Researcher: The target is a YbgC/FadM family acyl-CoA thioesterase from Enterobacter, and the binder is a 73-residue minibinder.

Target: MDLSLKVYQNDVDWGGILYHANYLHFFDQARTEWWSDIGFAGHLFGKESLLAFAIADIHIKYISPAFLHDELTIKTRLQSLKNTSLVFKQSMWRKEICLADAESVLVCVNIHDGGQQTYLPTC

Starting design: PNVRAVIVTEDEQRTYEGVRYDYDPRRKTVVITDDGETFDFTVERAMVFRGPNELLMILQVGEDVVLILVVRN

Co-folded model of the target and the binder:
């Protein structure tokens, strides 16, 4: 699943380079769009959802900088289930050039009941 | 119930609407029926999330193959 983004002034540092924290923000937006595309977004991430997925671990490689006004494609794939977590693979592209990639490990938490974390794998 | 199946592989993600499914966690099997065709999978790992009006199932059915079932009432 691909998400297209453009780098705007609010995304860059004073040198016009995409701030490193905003790579993570763009990857998060892309995962949100991935959930919506499979038809579950309103119930996983909505205010009335009993379930949310939280980052437990992220490994990111910053390969090349992204610049103000770059048009980016974020590729997102659910790679696998790993014990009790979901593993996402994501990459960020300017045309045919890979600028970053990430592996994100997500765990399910229950946030509706006053912020209780609920671990619910079923095998 | 409206059932959507999403099959995720290394190369692609395909969505199937209006399918039927039968998940047997004891046998570690899931069967999907789409327009009269039946697809059998062995389930290596599963996550099942139940809400009031929905069911989300995420099933590892191959080394790099994930089956996602979104069930809405």
């Amino acid at each position: 699943m691909d998400l297209s983004l453009k780098v705007y002034q609010n995304d860059v540092d004073w040198g016009g380079i995409l701030y490193h924290a905003n790579y993570l923000h763009f990857f998060d937006q892309a995962r949100t769009e991935w959930w919506s595309d499979i038809g579950f977004a309103g119930h996983l991430f909505g205010k009335e959802s009993l379930l949310a997925f939280a980052i437990a671990d992220i490994h990111i490689k910053y390969i090349s900088p992204a610049f103000l006004h770059d048009e980016l494609t974020i590729k997102t794939r659910l790679q696998s289930l790993k014990n009790t977590s979901l593993v996402f693979k994501q990459s960020m592209w300017r045309k045919e050039i890979c600028l970053a990639d990430a592996e994100s490990v997500l765990v399910c938490v229950n946030i509706h009941d006053g912020g209780q974390q609920t671990y619910l794998p079923t095998c | 119930p409206n059932v959507r199946a999403v099959i995720v592989t290394e190369d692609e993600q395909r969505t199937y609407e209006g399918v039927r499914y039968d998940y047997d966690p004891r046998r570690k099997t899931v069967v999907i029926t789409d327009d009269g065709e039946t697809f059998d999978f062995t389930v290596e790992r599963a996550m099942v999330f139940r809400g009031p009006n929905e069911l989300l199932m995420i099933l590892q059915v191959g080394e790099d193959v994930v089956l996602i079932l979104v069930v809405r009432n």

How does the binder sit?

Modeller: Every structure and outcome here is a computed prediction, with nothing measured in a lab. The binder lays its strands across a largely hydrophobic surface. Its V6, Q13 and I68 meet the target helix carrying W34 and I38, while its R45, M47, I58 and Q60 surround target L81. Binder F49 covers target L51, F53 and C108, and binder E54 and L56 lie against target F40. Each design starts from the best so far, the parent.

Researcher: What happens with V8I and E17D?

Modeller: The predicted effect is positive, and both edits carry forward. On strand 1, V8 touches target R77, whereas I8 reaches target W34 and L78. The extra carbon probably fills hydrophobic space there. Position 17 has no steady contact either way, so V8I is the likelier cause, though it is not isolated.

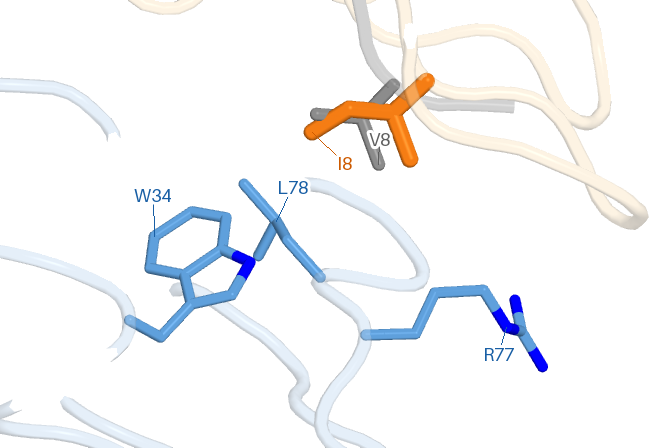
V8I is shown with the old side chain gray, the new one orange, and target W34, R77 and L78 blue. Each close-up shows one of several predicted models, with close polar atoms joined by dashes; the text counts only contacts that most of the models share.

Researcher: What about R4M, E54R and L59I?

Modeller: This is a far poorer predicted binder. In a shifted pose, M4 rests on target G39 and F40, but its side chain cannot replace arginine's hydrogen bonds to the backbone of target D37 and I38. Position 54 trades target L44 for a hydrogen bond to H43, and position 59 still only grazes target L81. Losing the R4 bonds may contribute.

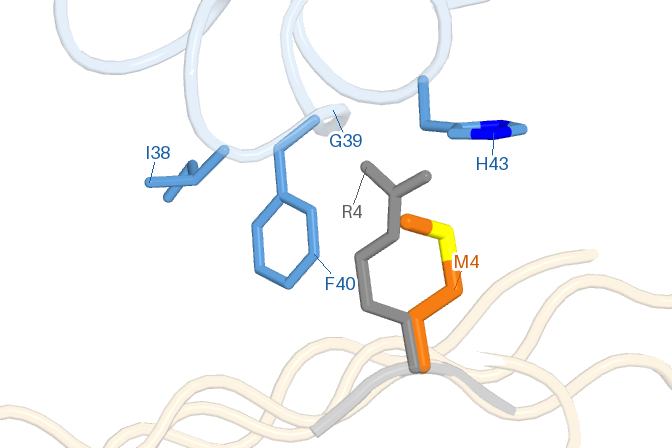
R4M is shown near target I38, G39, F40 and H43, with the old binder laid onto the new pose.

Researcher: And V48I with I58Q?

Modeller: The predicted effect is strongly negative, and no reliable pose emerges. In the parent, I58 on strand 6 nestles against target W35, L81 and L86, while V48 has no steady contact. A polar amide plausibly suits that greasy patch badly, since burying it means giving up bonds to water.

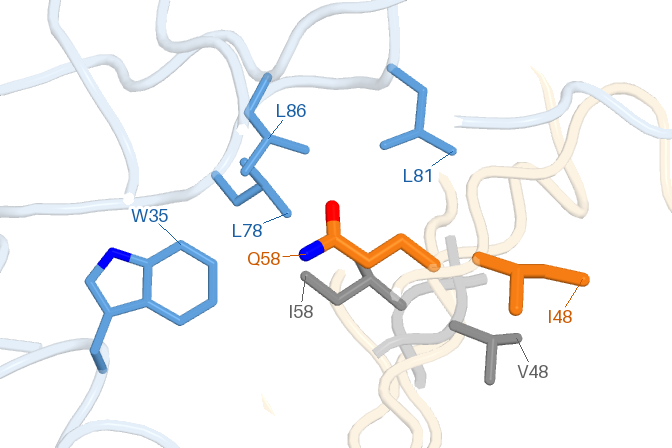
I58Q and V48I are shown with target W35, L78, L81 and L86.

Researcher: How do E54V and Q60E fare?

Modeller: They are expected to reduce affinity sharply. Position 54 moves from target L44 to F40 and H43. E60 keeps a hydrogen bond to the target L81 backbone but leaves S80, and binder I8 loses target W34 and L78. A negative charge may be costly beside this target strand, though either edit could be responsible.

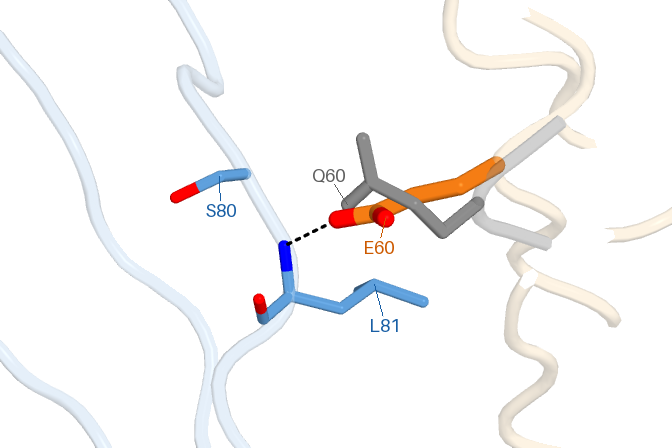
Q60E is shown beside target S80 and L81.

Researcher: What do R45A, M47L and Q60K do?

Modeller: They give a poorer predicted binder. R45 and Q60 both hydrogen-bond to the backbone of target L81, and their replacements merely brush that residue. L47 keeps target T84 and L86 and exchanges S85 for L81. The packing largely survives, so the missing hydrogen bonds seem the likelier cost.

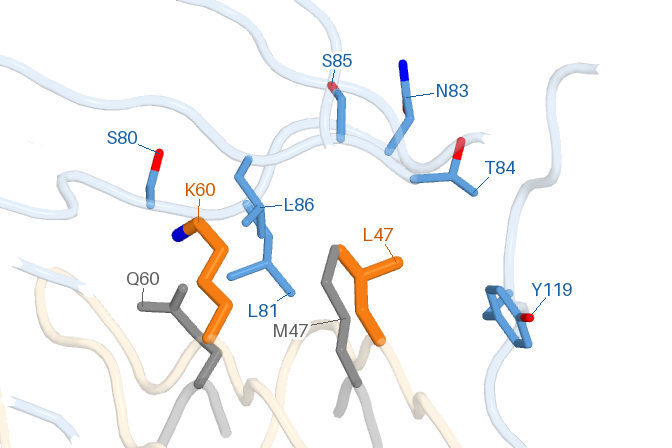
M47L and Q60K are shown with target S80, L81, T84, S85 and L86.

Researcher: Take F49R, R50E and E54R.

Modeller: Their predicted effect is negative. On strand 5, the F49 ring lies against target L51, F53, C108 and P121, of which arginine retains only C108. Position 50 loses a faint touch on target L44, and position 54 moves from that leucine to target H43. A charged side chain probably covers the nonpolar patch less well than the ring.

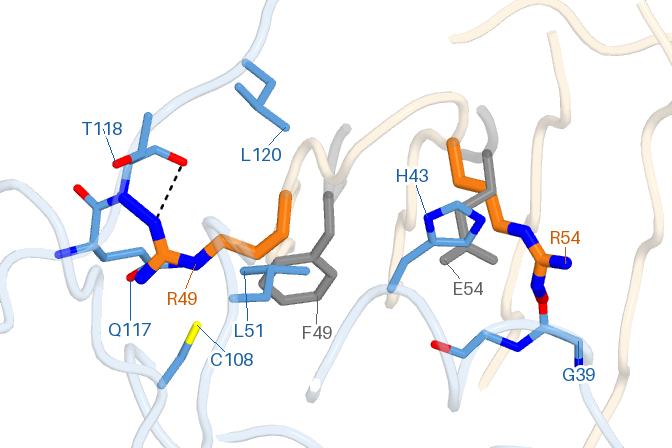
F49R and E54R are shown with target F40, H43, L51 and C108.

Researcher: What about D22R, T38V and E54M?

Modeller: These are expected to enhance affinity, and this design becomes the parent. Where E54 touches target L44, M54 lies on target F40, a good partner for a flexible, nonpolar side chain. The pose shifts, bringing binder V65 onto target L78, S80 and L81, while binder V66 leaves L81 and binder I68 leaves target W34. Binder positions 22 and 38 make no steady contact, but their share cannot be separated out.

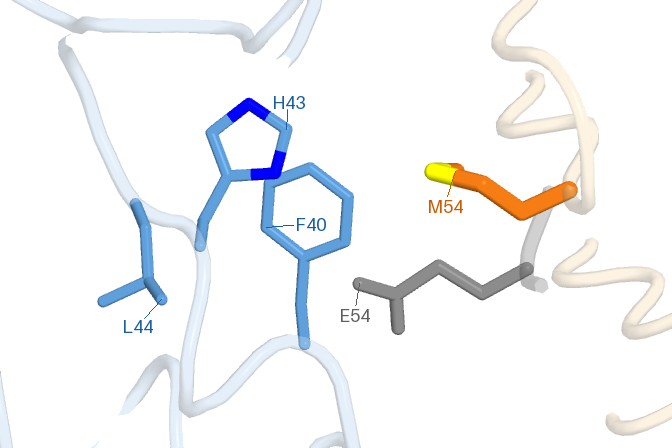
E54M is shown with target F40, H43 and L44.

Researcher: And R45K, L59N and L67F?

Modeller: The result is a much poorer predicted binder, with no dependable pose. In the parent, R45 bonds to the target L81 backbone, L59 grazes that residue, and L67 on strand 7 meets target W34. A ring might crowd the tryptophan, or asparagine might destabilize strand 6, but there are no new contacts to judge by.

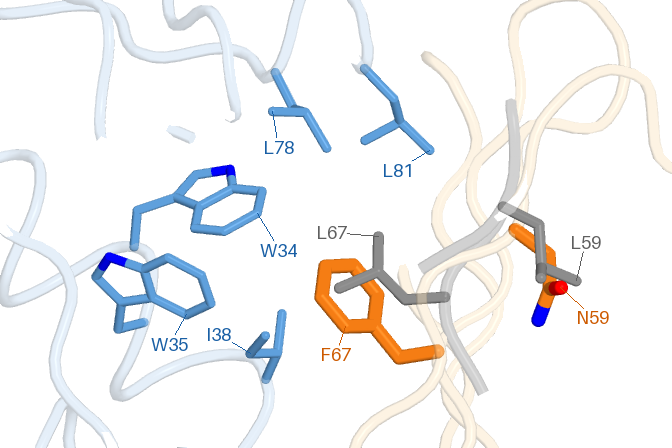
L67F and L59N are shown with target W34, W35, I38, L78 and L81.

Researcher: How does I8F with E63Y compare?

Modeller: Its predicted effect is strongly negative. I8 spans target W34, R77 and L78, but F8 holds only W34, and binder Q13 loses its hydrogen bond and packing with that tryptophan. Loop position 63 gives up just a light touch on target Q79. The ring may be too bulky for a space that accepts valine or isoleucine.

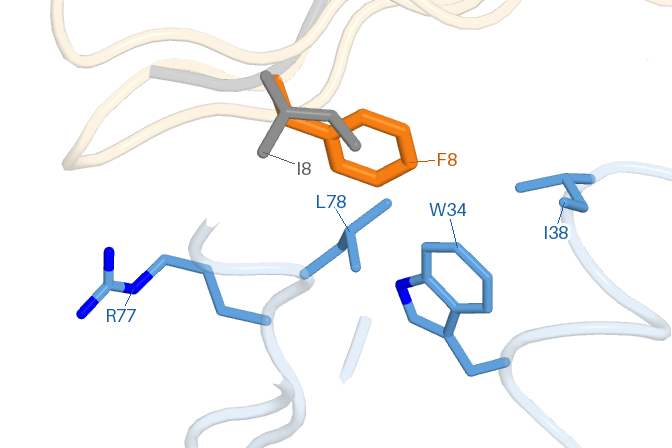
I8F is shown with target W34, I38, R77 and L78.

Researcher: What comes of Q13R, R45N and V65D?

Modeller: They are expected to reduce affinity. R13 forms a salt bridge with target D37 in place of glutamine's hydrogen bond to target W34. N45 loses the backbone bond to target L81, and D65 abandons valine's contacts with target L78, S80 and L81. Aspartate is a poor partner for leucines, and the salt bridge apparently cannot repay these losses.

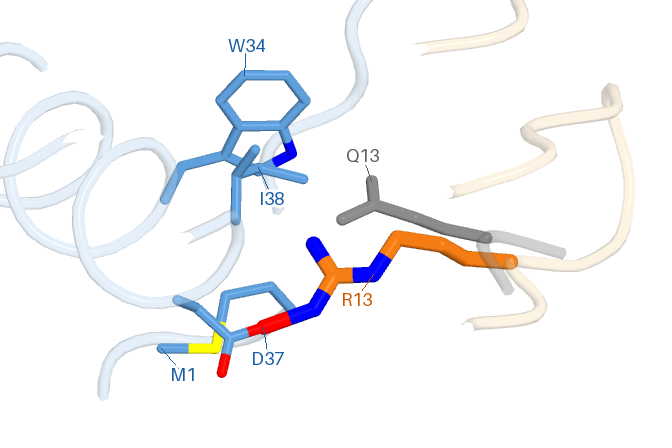
Q13R is shown with target W34, D37 and I38.

Researcher: And V6E with E44D?

Modeller: That is a poorer predicted binder. Position 6 still lies on target I38, now placing a charge against a hydrophobic side chain, while binder position 44 has no steady contact either way. The pose shifts, separating binder I8 from target W34 and binder V65 from target L78. The mismatch at position 6 may drive this.

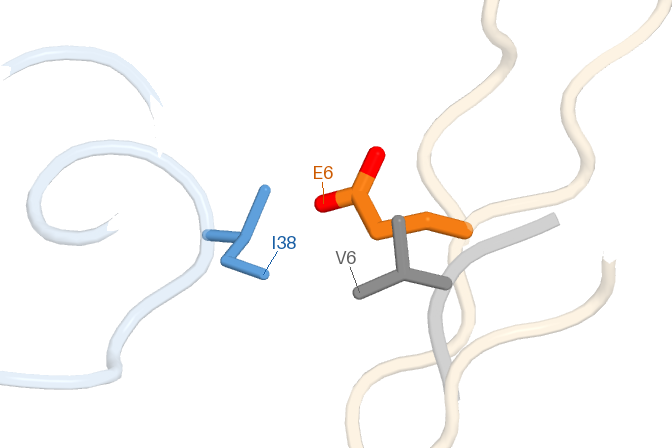
V6E is shown beside target I38.

Researcher: What do L56I and Q60V give?

Modeller: A large negative predicted effect, without a trustworthy pose. In the parent, L56 rests on target F40, and Q60 touches target S80 and bonds to the L81 backbone. Valine's side chain cannot make that bond, and isoleucine branches closer to the backbone than leucine, so both polarity and shape could matter.

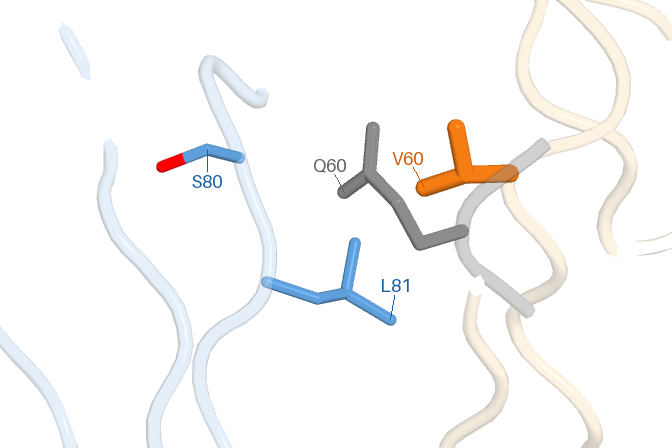
Q60V is shown with target S80 and L81.

Researcher: Consider M47W and Q60Y.

Modeller: The pair is expected to reduce affinity greatly. M47 fits along target L81, T84, S85, L86 and Y119, whereas W47 meets target F53, T84 and C108. Y60 touches target L81 without glutamine's hydrogen bond. As the pose shifts, binder R45 loses its bond to L81 and binder I58 its packing there, suggesting that the large rings pry this region apart.

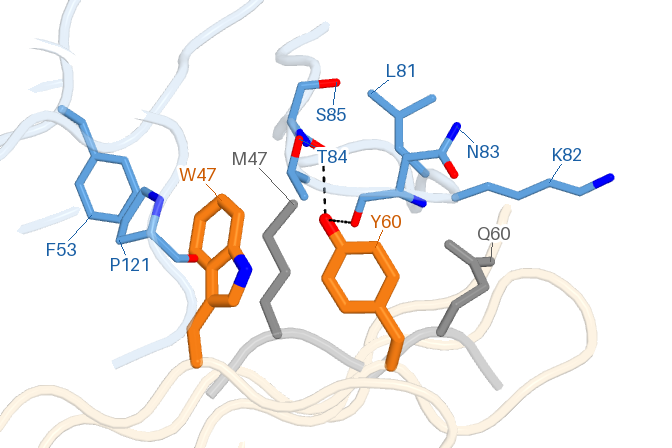
M47W and Q60Y are shown with target F53, L81, T84 and S85.

Researcher: How about R45G and L56Y?

Modeller: The predicted effect is negative. Y56 keeps target F40 and adds H43 and a backbone hydrogen bond to G39, but the pose shifts and binder M54 comes off F40. G45 loses the bond to target L81, and glycine tends to loosen strands. The new contacts seem insufficient to compensate.

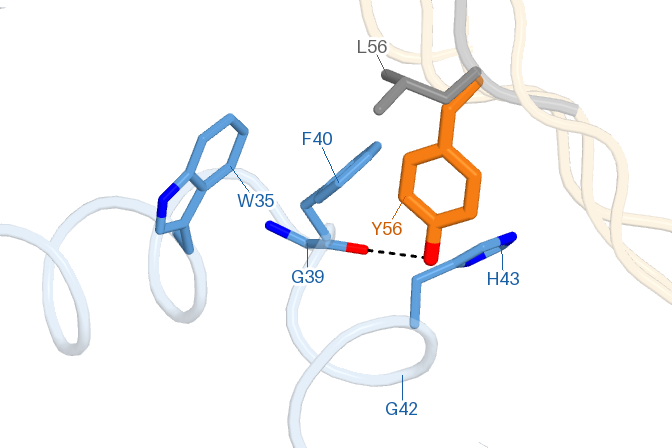
L56Y is shown with target G39, F40 and H43.

Researcher: And E44H, R45K and L67K?

Modeller: They make a far poorer predicted binder that cannot be placed with confidence. In the parent, E44 has no steady contact, R45 bonds to target L81, and L67 leans on target W34. Lysine may be a poor substitute for that nonpolar contact, but both designs that alter L67 also carry R45K, so the cause stays open.

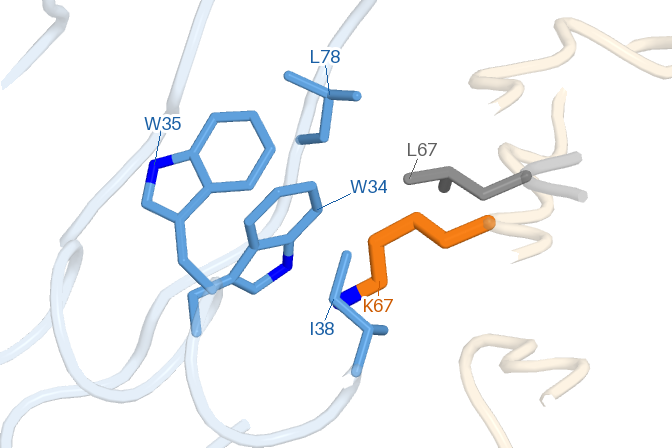
L67K is shown with target W34, W35, I38 and L78.

Researcher: What happens with E10D, R45L and I58F?

Modeller: Predicted affinity is essentially unchanged, so the parent stays. F58 keeps target L81 and L86 and adds W35, F53 and L78. L45 replaces the backbone bond with packing on target L81, K82 and N83, and loop position 10 remains peripheral. Losses elsewhere may offset the gains, as binder V6, I8 and F49 leave target I38, W34 and L51, respectively.

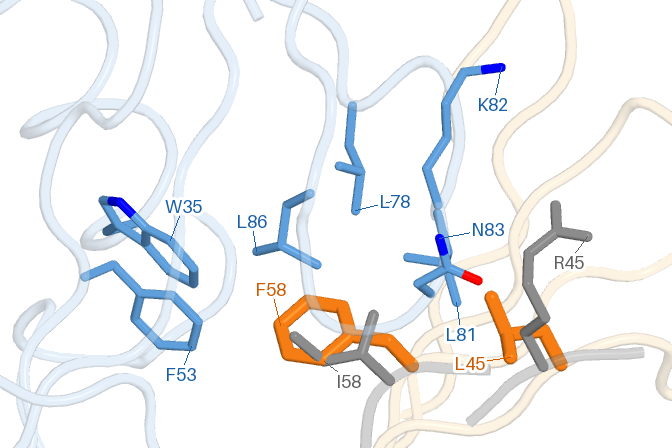
I58F and R45L are shown with target W35, F53, L78, L81, K82, N83 and L86.

Researcher: What about R45G, A46L and P52Y?

Modeller: These are expected to reduce affinity markedly. Unlike proline, Y52 reaches from its loop to hydrogen-bond with the backbone of target L50 and L51. However, G45 loses its bond to target L81, position 46 still only skims the surface, and the shifted pose takes binder I8 off target W34 and R77. The new foothold may come at the expense of established ones.

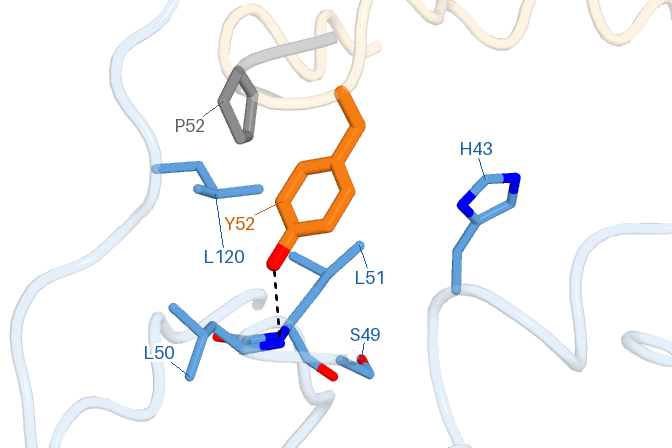
P52Y is shown near target S49, L50 and L51, with the old binder laid onto the new pose.

Researcher: Which design is best overall?

Modeller: The one carrying V8I, E17D, D22R, T38V and E54M. It is a far better predicted binder than the start, with a confidently modelled interface.

Final design: PNVRAVIITEDEQRTYDGVRYRYDPRRKTVVITDDGEVFDFTVERAMVFRGPNMLLMILQVGEDVVLILVVRN

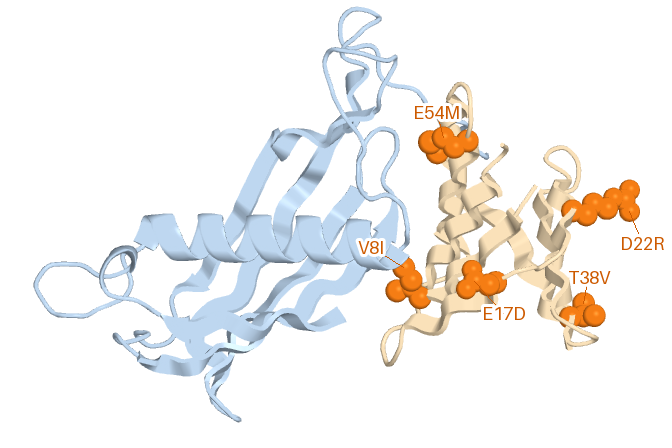
The final complex is shown with the target pale blue, the binder pale orange, and side chains that differ from the start as orange spheres.

Researcher: What does this target want from a binder?

Modeller: The predictions favor fitted hydrophobic side chains edged by hydrogen bonds, although grouped edits leave each position's role an inference. Binder V6, I8 and L67 cover target I38 and W34. Binder M47, I58 and V65 enclose target L81, binder M54 and L56 meet target F40, and the binder's aromatic F49 covers target L51, F53 and C108.

Among polar residues, they favor keeping R4 for the target I38 backbone, Q13 for target W34, and Q60 and R45 for the target L81 backbone. Every design replacing Q60 fares worse, whereas leucine at 45 is tolerated alongside phenylalanine at 58.

They disfavor charged or polar side chains at binder positions 6, 49, 58 and 65, large rings at 8, 47 and 60, and new contacts that displace the existing packing.